Reshaping an antibody against a bacterial plasmid stabilization system protein

The surface this antibody covered ran from a helical face of the target, a bacterial plasmid stabilization system protein, across neighbouring strands and loops. It offered aromatic rings, exposed backbone and a scattering of charges. Nothing here was tested at the bench: the structures and all effects on binding were computed.

The target sequence was: MRVDWTATALSDLDAIHAFIAADSPHYATAVVDRFTARCTQISAFPYSGEMVPEYQREDIREVLEYSYRMIYLVAQPVTWVLAVVHGAKPLPETPPTP

The starting antibody Fv was: VH: EVQLQQFGAELVKPGASVKISCKASGYTFTNYLIDWVKQSHGKSLEWIGDIYTGDGLTVYNQKFKGKATLTVDKSSSTAYMELRSLTSEDTAIYYCARVRGYSMIHWGQGTSVTVSS VL: DIVMTQSPSSLSVSAGEKVTMSCKSSQSLYEENLDEIFLAWYQQKPGQPPKLLISGASYRASGVPDRFTGSGSGTDFTLTISSVQAEDLAVYYCQNIHLFRKTFGAGTKLELK

A model of the two together, with the target as the first chain:
Amino acid sequence: MRVDWTATALSDLDAIHAFIAADSPHYATAVVDRFTARCTQISAFPYSGEMVPEYQREDIREVLEYSYRMIYLVAQPVTWVLAVVHGAKPLPETPPTP
Amino acid sequence: EVQLQQFGAELVKPGASVKISCKASGYTFTNYLIDWVKQSHGKSLEWIGDIYTGDGLTVYNQKFKGKATLTVDKSSSTAYMELRSLTSEDTAIYYCARVRGYSMIHWGQGTSVTVSS
Amino acid sequence: DIVMTQSPSSLSVSAGEKVTMSCKSSQSLYEENLDEIFLAWYQQKPGQPPKLLISGASYRASGVPDRFTGSGSGTDFTLTISSVQAEDLAVYYCQNIHLFRKTFGAGTKLELK
Repeated sequence: MRVDWTATALSDLDAIHAFIAADSPHYATAVVDRFTARCTQISAFPYSGEMVPEYQREDIREVLEYSYRMIYLVAQPVTWVLAVVHGAKPLPETPPTP
Repeated sequence: EVQLQQFGAELVKPGASVKISCKASGYTFTNYLIDWVKQSHGKSLEWIGDIYTGDGLTVYNQKFKGKATLTVDKSSSTAYMELRSLTSEDTAIYYCARVRGYSMIHWGQGTSVTVSS
Repeated sequence: DIVMTQSPSSLSVSAGEKVTMSCKSSQSLYEENLDEIFLAWYQQKPGQPPKLLISGASYRASGVPDRFTGSGSGTDFTLTISSVQAEDLAVYYCQNIHLFRKTFGAGTKLELK
């Protein structure tokens, strides 16, 4: 299963990386490495994440990494990372689209 | 139900070390930060540091570097904090807390550490 | 370090009254690139661990009554209890929740009468 990132999700990741790296480049690298490892998990086991409670859709899943929610859409031929959001931050009313 | 179990009391001598535990249940242990917080009697809360339970990566309050060491044991779903070179200033209640986002959302009941000569 | 200053140190009020308490940070807690406010509020009742009330300055934690509201951005924050109840007797702490520089205020003690 191929995993790809929306423009929104890449922007989320870039902003998070820059924020962390200002204080600790080492910690920023560790976070990115964990997201990469999660993409490998999602690629192999697309339904291994939990269903996102806010959306109540079986095809929209999440995994947690550090303090962040990585929101993804299970689809063929590509599973999409839709967003990476801080765990305390509210999600949009409707899920992002690829 | 999320629970962080801490044991209630440790009595230790000055200069010794103590290792206190925080046993987690009711959630996937390896997906969260565990924060440690000190509360001295009649004083405010002090953040000691945190540990990401998935990879053991730690962040310490500079004040507690050299005093506290945070570790995890994934097989027992337990986080540990070791305090070394104890003095009377280390007498306090020590909490562990599970973090979601940056906020401490579930707290243990605390371990009271008393350092007496 | 970011210093968190809470005022007043204590409040004494009658049940049903509205209370407001202040928390000020020595540096802005707003991160523009994330659009996030790194401020949380906790309630601590005697003999209990703290309990999260508010994160992100204004987002109520699950199970927290609607009478608790948080507001503010930048450096000036408030916690408001619209109608104080007996179970609200506690010390209230604000916290800078920035990933590497988490610091607590000294607390505001809420008493009835």

Numbering runs sequentially along each chain. Antibody residues are marked heavy-chain or light-chain, and unmarked residues are the target's. Each design was made from the best one so far, the parent.

1. We begin with heavy-chain D55E and Y102S and light-chain R101K. The original residues had, respectively, hydrogen-bonded to Tyr66, lain against Ser67, Tyr68 and His86, and formed a salt bridge with Asp23. With these introduced, the predicted verdict for binding was severe impairment. No reliable pose emerged. Both charges were preserved, so the lost ring was a natural suspect, though an unproven one.

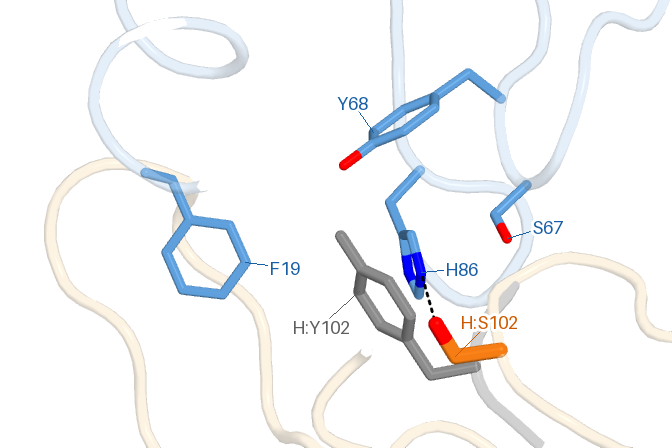
Heavy-chain Y102S near Phe19, Ser67, Tyr68 and His86, with the old side chain gray, the new one orange and target residues blue. Each close-up shows one of several predicted models, with close polar atoms joined by dashes; the discussion ignores those that don't recur across predictions.

2. Next came heavy-chain G101Y and Y102Q with light-chain H98L. The glycine had grazed Ser67 and His86 through Ala88, the tyrosine had hydrogen-bonded to Tyr68, and the histidine had rested on Phe19. Introducing them gave a steep decline in predicted binding. The complex could not be modelled with confidence; perhaps a ring did not fit where glycine had been.

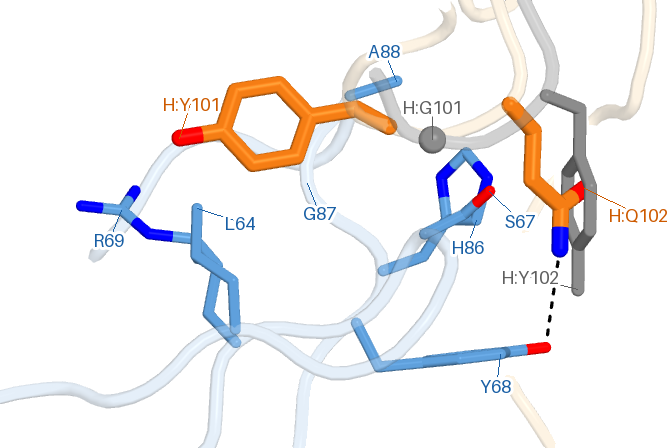
Heavy-chain G101Y and Y102Q beside Ser67, Tyr68, His86 and Gly87.

3. Heavy-chain D55Y was combined with light-chain F100H and R101H, replacing the partner of Tyr66, a ring lying across Ile20, Asp23, Ser24 and Tyr27, and the salt bridge to Asp23. Affinity was estimated to be far below the parent's. The pose was uncertain, but histidine, more polar than phenylalanine and mostly uncharged, may have served poorly in both roles.

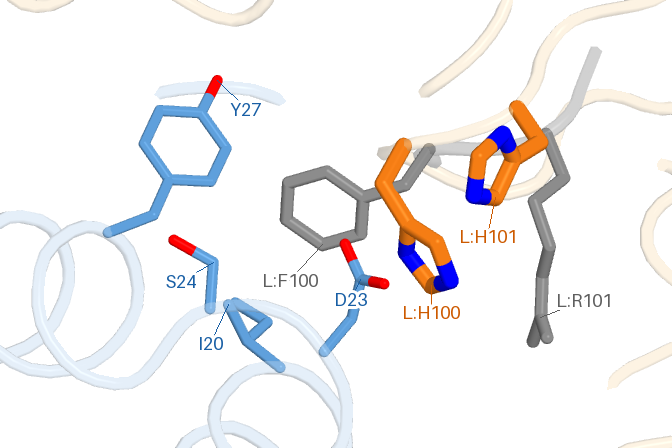
Light-chain F100H and R101H facing Ile20, Asp23, Ser24 and Tyr27.

4. Light-chain F38M, Y59L and H98G replaced three rings, the tyrosine on Pro90 and the others on Phe19. The computed verdict was strongly detrimental. With no dependable structure, the loss of flat packing surfaces remained only a plausible explanation.

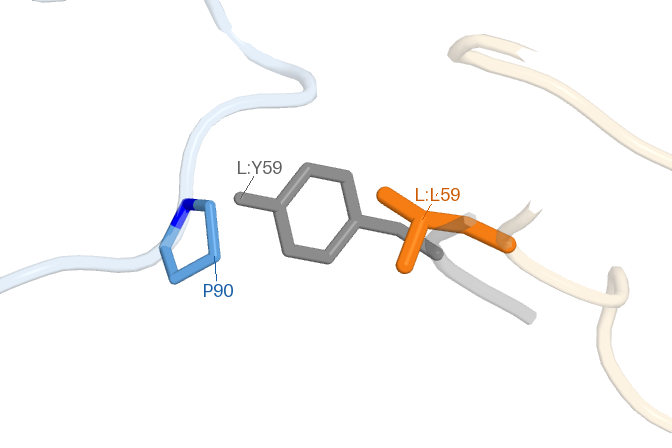
Light-chain Y59L next to Pro90.

5. The binder was changed by heavy-chain R100A and Y102F and light-chain F100Y. The arginine had brushed Gly87, the tyrosine had bonded to Tyr68, and the phenylalanine had covered Ile20 and Tyr27. What followed was a large predicted impairment, without a trustworthy pose. Removing one hydroxyl and adding another might have mattered, but neither could be separated from losing the arginine.

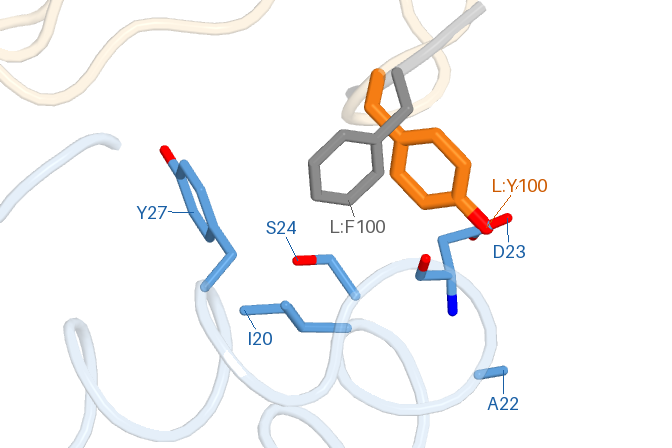
Light-chain F100Y, laid onto the earlier design's pose, near Ile20, Asp23, Ser24 and Tyr27.

6. Heavy-chain N31D and L57F accompanied light-chain F100H. The asparagine had lain at the edge of Arg38, Leu64 and Tyr66, while the leucine and phenylalanine both touched Tyr27. When these entered the parent, predicted binding was greatly weakened. No convincing pose was available to explain it, so the starting antibody remained the parent.

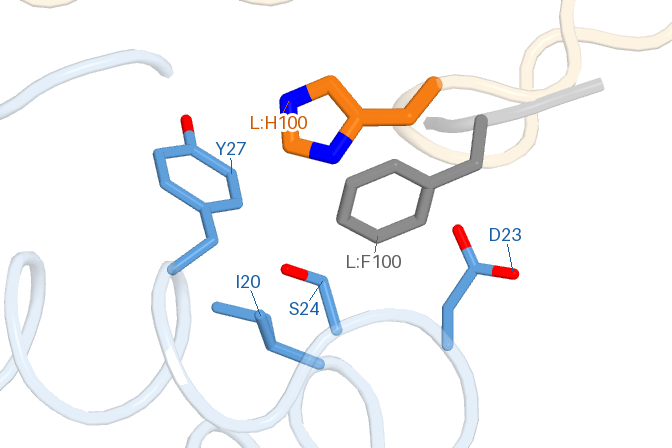
Light-chain F100H beside Ile20, Asp23, Ser24 and Tyr27.

7. Light-chain L34F altered a leucine that packed on Ala15, Ile16 and Phe19 and hydrogen-bonded through its backbone to Lys89. With it introduced, the predicted verdict was improvement. The phenylalanine kept the same packing partners, though not the backbone bond, while light-chain Glu36 gained contact with Lys89 and light-chain Ser55 bonded to the Ala88 backbone. A broader ring probably covered this hydrophobic patch better. This design became the parent.

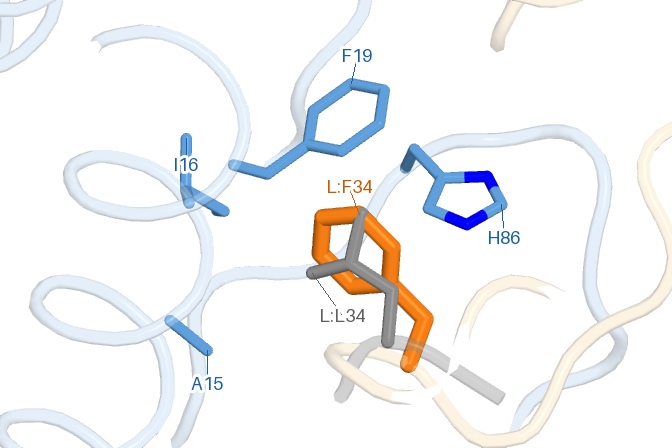
Light-chain L34F among Ala15, Ile16, Phe19 and His86.

8. Heavy-chain Y52L came with light-chain E36W and L99P. The tyrosine had hydrogen-bonded to Glu65 and the Tyr66 backbone, the glutamate had engaged His86 and Lys89, and the leucine had touched Phe19 and Tyr27. Introducing them gave an improvement in predicted binding. The new leucine packed on Tyr27, Val31 and Tyr66; the tryptophan spread over His86, Ala88, Lys89 and Pro90; the proline retained Phe19. Hydrogen bonds appeared from heavy-chain Thr30 to Arg34, heavy-chain Asn31 to Tyr66, and heavy-chain Asp50 to Tyr27. Better fit apparently outweighed the polar contacts surrendered, and all three substitutions were kept.

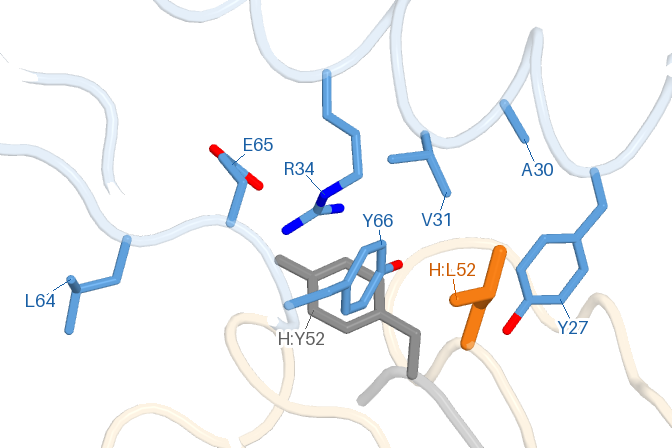
Heavy-chain Y52L amid Tyr27, Val31, Glu65 and Tyr66.

9. Heavy-chain N31T, R100Y and S103A followed. The asparagine had bonded to Arg38 and the Tyr66 backbone, the arginine had packed on Leu64 and Gly87 close to Arg69, and the serine had no steady contact. Affinity was estimated to be higher than the parent's. Threonine kept the backbone bond, tyrosine packed on Leu64, Ser67 and Gly87, and alanine remained uninvolved. Heavy-chain Asp55 gained a salt bridge with Arg34. Relieving repulsion from Arg69 was a likely contribution, though not isolated. All three were carried forward.

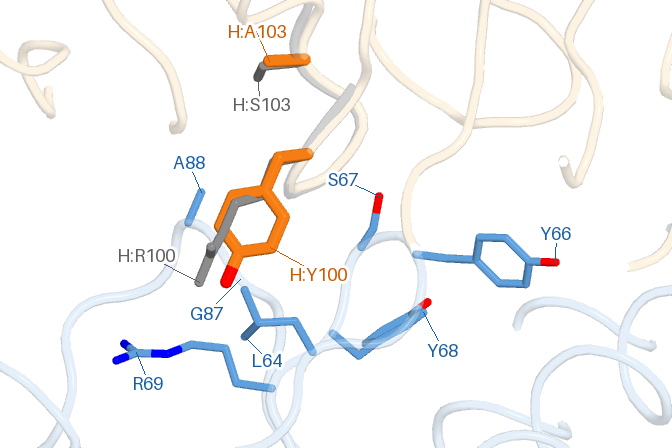
Heavy-chain R100Y and S103A near Leu64, Ser67, Arg69 and Gly87.

10. Heavy-chain L57I moved the branch point of a side chain resting on His26 and Tyr27. The computed verdict was essentially inconsequential. Isoleucine touched the same residues, suggesting that either shape would do. Although heavy-chain Tyr100 gained a bond to the Gly87 backbone, the parent stayed.

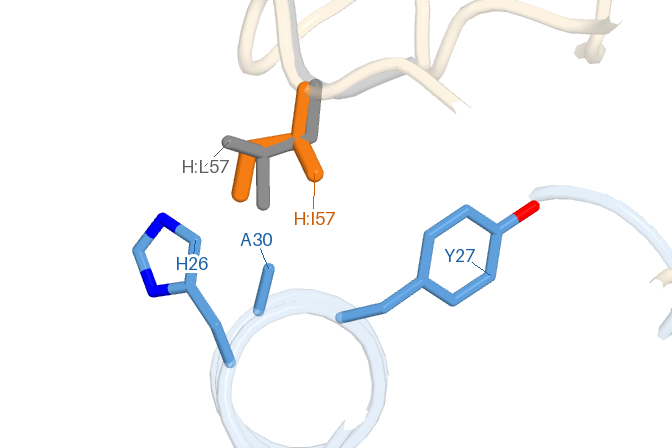
Heavy-chain L57I beside His26, Tyr27 and Ala30.

11. The binder was changed by heavy-chain L33A and L57I and light-chain H98N, at positions packing on Tyr66, on His26 and Tyr27, and on Phe19, respectively. What followed was predicted enhancement. Isoleucine kept its partners, while alanine and asparagine only skimmed theirs. Heavy-chain Asp50 now packed on Tyr27, heavy-chain Asp55 reached Ala30, and heavy-chain Tyr100 bonded to Gly87. Since L57I alone had changed little, the smaller side chains may have let their neighbours settle. This became the parent.

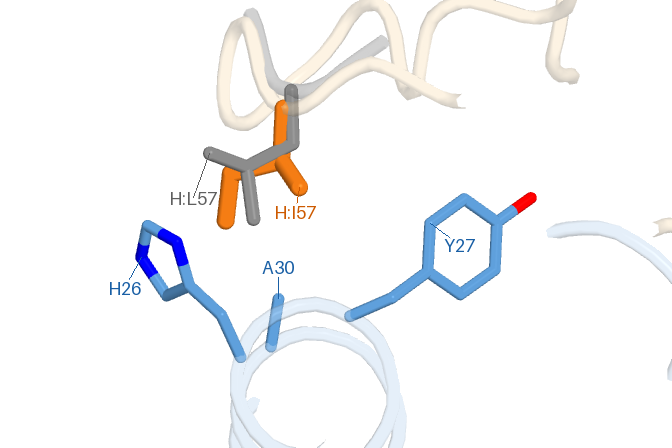
Heavy-chain L57I against His26, Tyr27 and Ala30.

12. Heavy-chain T31S and Y32K were paired with light-chain F100V. The threonine had a backbone bond to Tyr66, the tyrosine lightly touched Leu64 and Tyr66, and the phenylalanine covered Ile20, Asp23 and Tyr27. When these were introduced, predicted binding weakened. Serine and lysine preserved the old contacts, but valine fell short of Ile20, and heavy-chain Asp55 and Tyr100 lost hydrogen bonds. Reduced hydrophobic cover may have contributed.

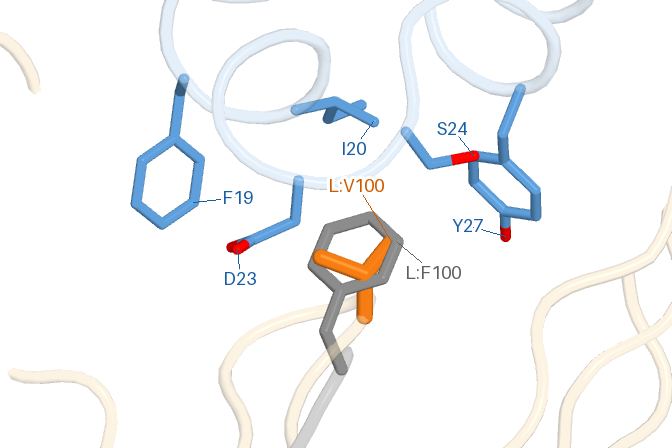
Light-chain F100V near Ile20, Asp23 and Tyr27.

13. Heavy-chain A33D and Y100R joined light-chain R101Q. The alanine had skimmed Tyr66, the tyrosine had engaged Leu64, Ser67 and Gly87, and the arginine had paired with Asp23. The predicted verdict was impairment. Aspartate packed on Tyr66, but the restored arginine again approached Arg69, and glutamine found no steady partner. Electrostatics probably suffered at both sites.

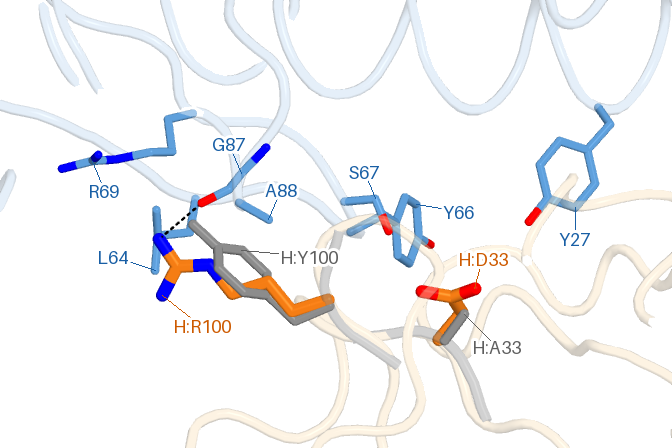
Heavy-chain Y100R and A33D near Leu64, Tyr66, Arg69 and Gly87.

14. Heavy-chain T53W and D55I came with light-chain Y59L. The threonine had grazed Tyr66, the aspartate had bonded to Tyr66 and touched Ala30, and the tyrosine had rested on Pro90. Introducing them gave a sharp decline in predicted binding. Tryptophan made no lasting contact, isoleucine kept only Ala30, and leucine retained Pro90. Heavy-chain Gly54 also lost its bond to Tyr66, so dismantling that polar network was a likely cost.

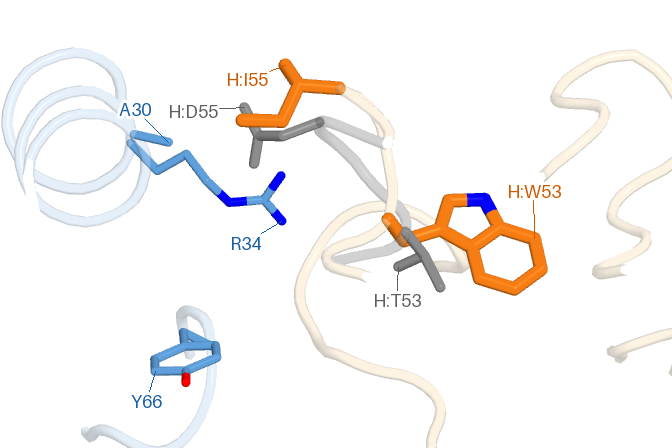
Heavy-chain D55I and T53W around Ala30, Arg34 and Tyr66.

15. Light-chain E31D, F34V and F100Y altered residues lying, respectively, on Phe19; on Ile16, Phe19 and Tyr68; and on Ile20, Asp23 and Tyr27. Affinity was estimated to be much lower than the parent's. Aspartate and tyrosine kept their partners, but valine lost Ile16 and Tyr68, and heavy-chain Gly101 lost backbone bonds to Ser67 and His86. Valine was probably too small, consistent with the earlier gain from phenylalanine there.

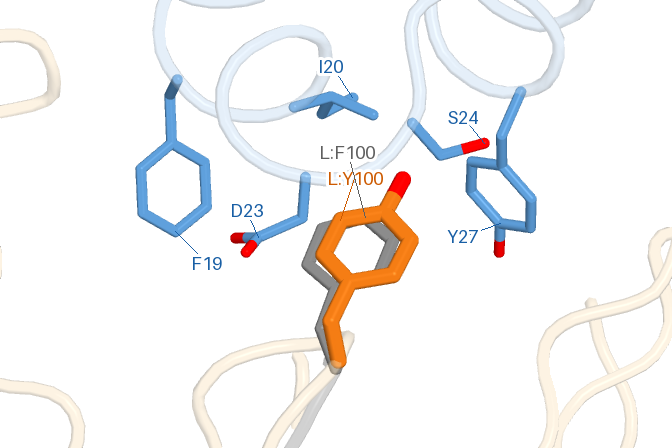
Light-chain F100Y beside Ile20, Asp23, Ser24 and Tyr27.

16. Heavy-chain L52Y was combined with light-chain N98D and F100W. The leucine had packed on Tyr27 and Tyr66, the asparagine had brushed Phe19, and the phenylalanine had covered Ile20, Asp23 and Tyr27. The computed verdict was heavily detrimental. Tyrosine regained its Glu65 bond but left Tyr27, aspartate made no steady contact, and tryptophan traded Ile20 for Ser24. Heavy-chain Thr30, Thr31 and Asp50 lost hydrogen bonds, suggesting that the surrounding loops no longer fitted as well.

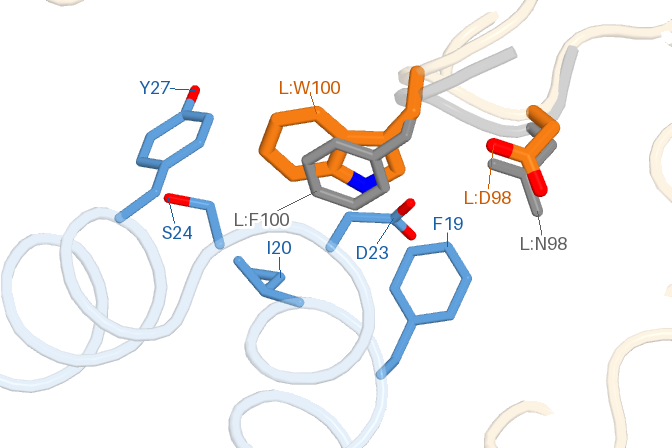
Light-chain F100W and N98D near Phe19, Ile20, Ser24 and Tyr27.

17. The binder was changed by heavy-chain L52F alone, again at the leucine touching Tyr27 and Tyr66. What followed was a large predicted impairment. Phenylalanine retained only Tyr66, and the bonds from heavy-chain Thr31 and Asp50 disappeared, as they had with tyrosine. Ring bulk, with or without a hydroxyl, thus seemed to be the problem.

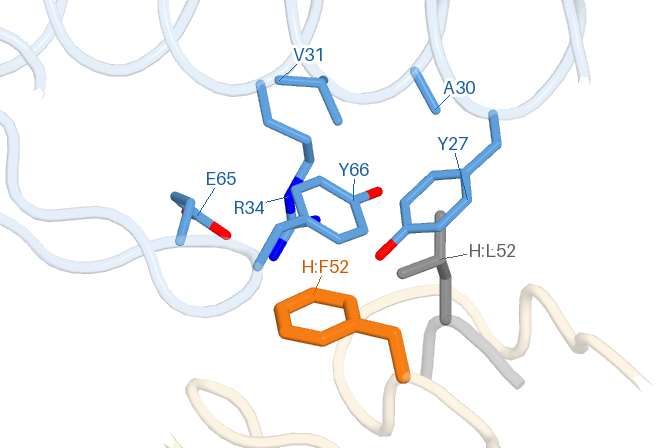
Heavy-chain L52F amid Tyr27, Val31, Glu65 and Tyr66.

The best overall was design 11, predicted to bind far better than the start and modelled with a confident interface. It carried heavy-chain N31T, L33A, Y52L, L57I, R100Y and S103A, and light-chain L34F, E36W, H98N and L99P.

Its sequence was: VH: EVQLQQFGAELVKPGASVKISCKASGYTFTTYAIDWVKQSHGKSLEWIGDILTGDGITVYNQKFKGKATLTVDKSSSTAYMELRSLTSEDTAIYYCARVYGYAMIHWGQGTSVTVSS VL: DIVMTQSPSSLSVSAGEKVTMSCKSSQSLYEENFDWIFLAWYQQKPGQPPKLLISGASYRASGVPDRFTGSGSGTDFTLTISSVQAEDLAVYYCQNINPFRKTFGAGTKLELK

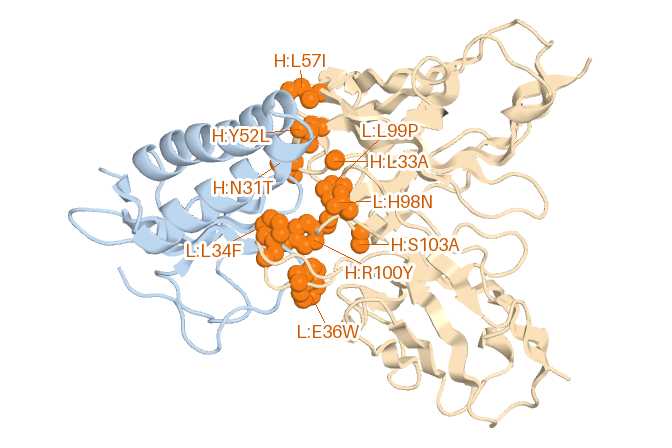
The whole final complex, with the target pale blue, the binder pale orange and side chains differing from the start as orange spheres.

So what did this target want? The predictions favored hydrophobic cover on the helical face, with phenylalanine at light-chain 34 over Ile16 and Phe19 and leucine at heavy-chain 52 against Tyr27 and Tyr66. Single substitutions supported both choices, and showed that heavy-chain 57 accepted leucine or isoleucine.

On evidence from combined substitutions, they also favored light-chain Phe100 on Ile20 and Tyr27, light-chain Trp36 along His86 to Pro90, and tyrosines at heavy-chain 100 and 102 around Ser67. Heavy-chain Asp55 at Tyr66, heavy-chain Gly101 at Ser67 and His86, and light-chain Arg101 at Asp23 supplied polar anchors worth keeping. The things to avoid, by these predictions, were a ring at heavy-chain 52, positive charge beside Arg69, and small replacements for the phenylalanines covering the helix.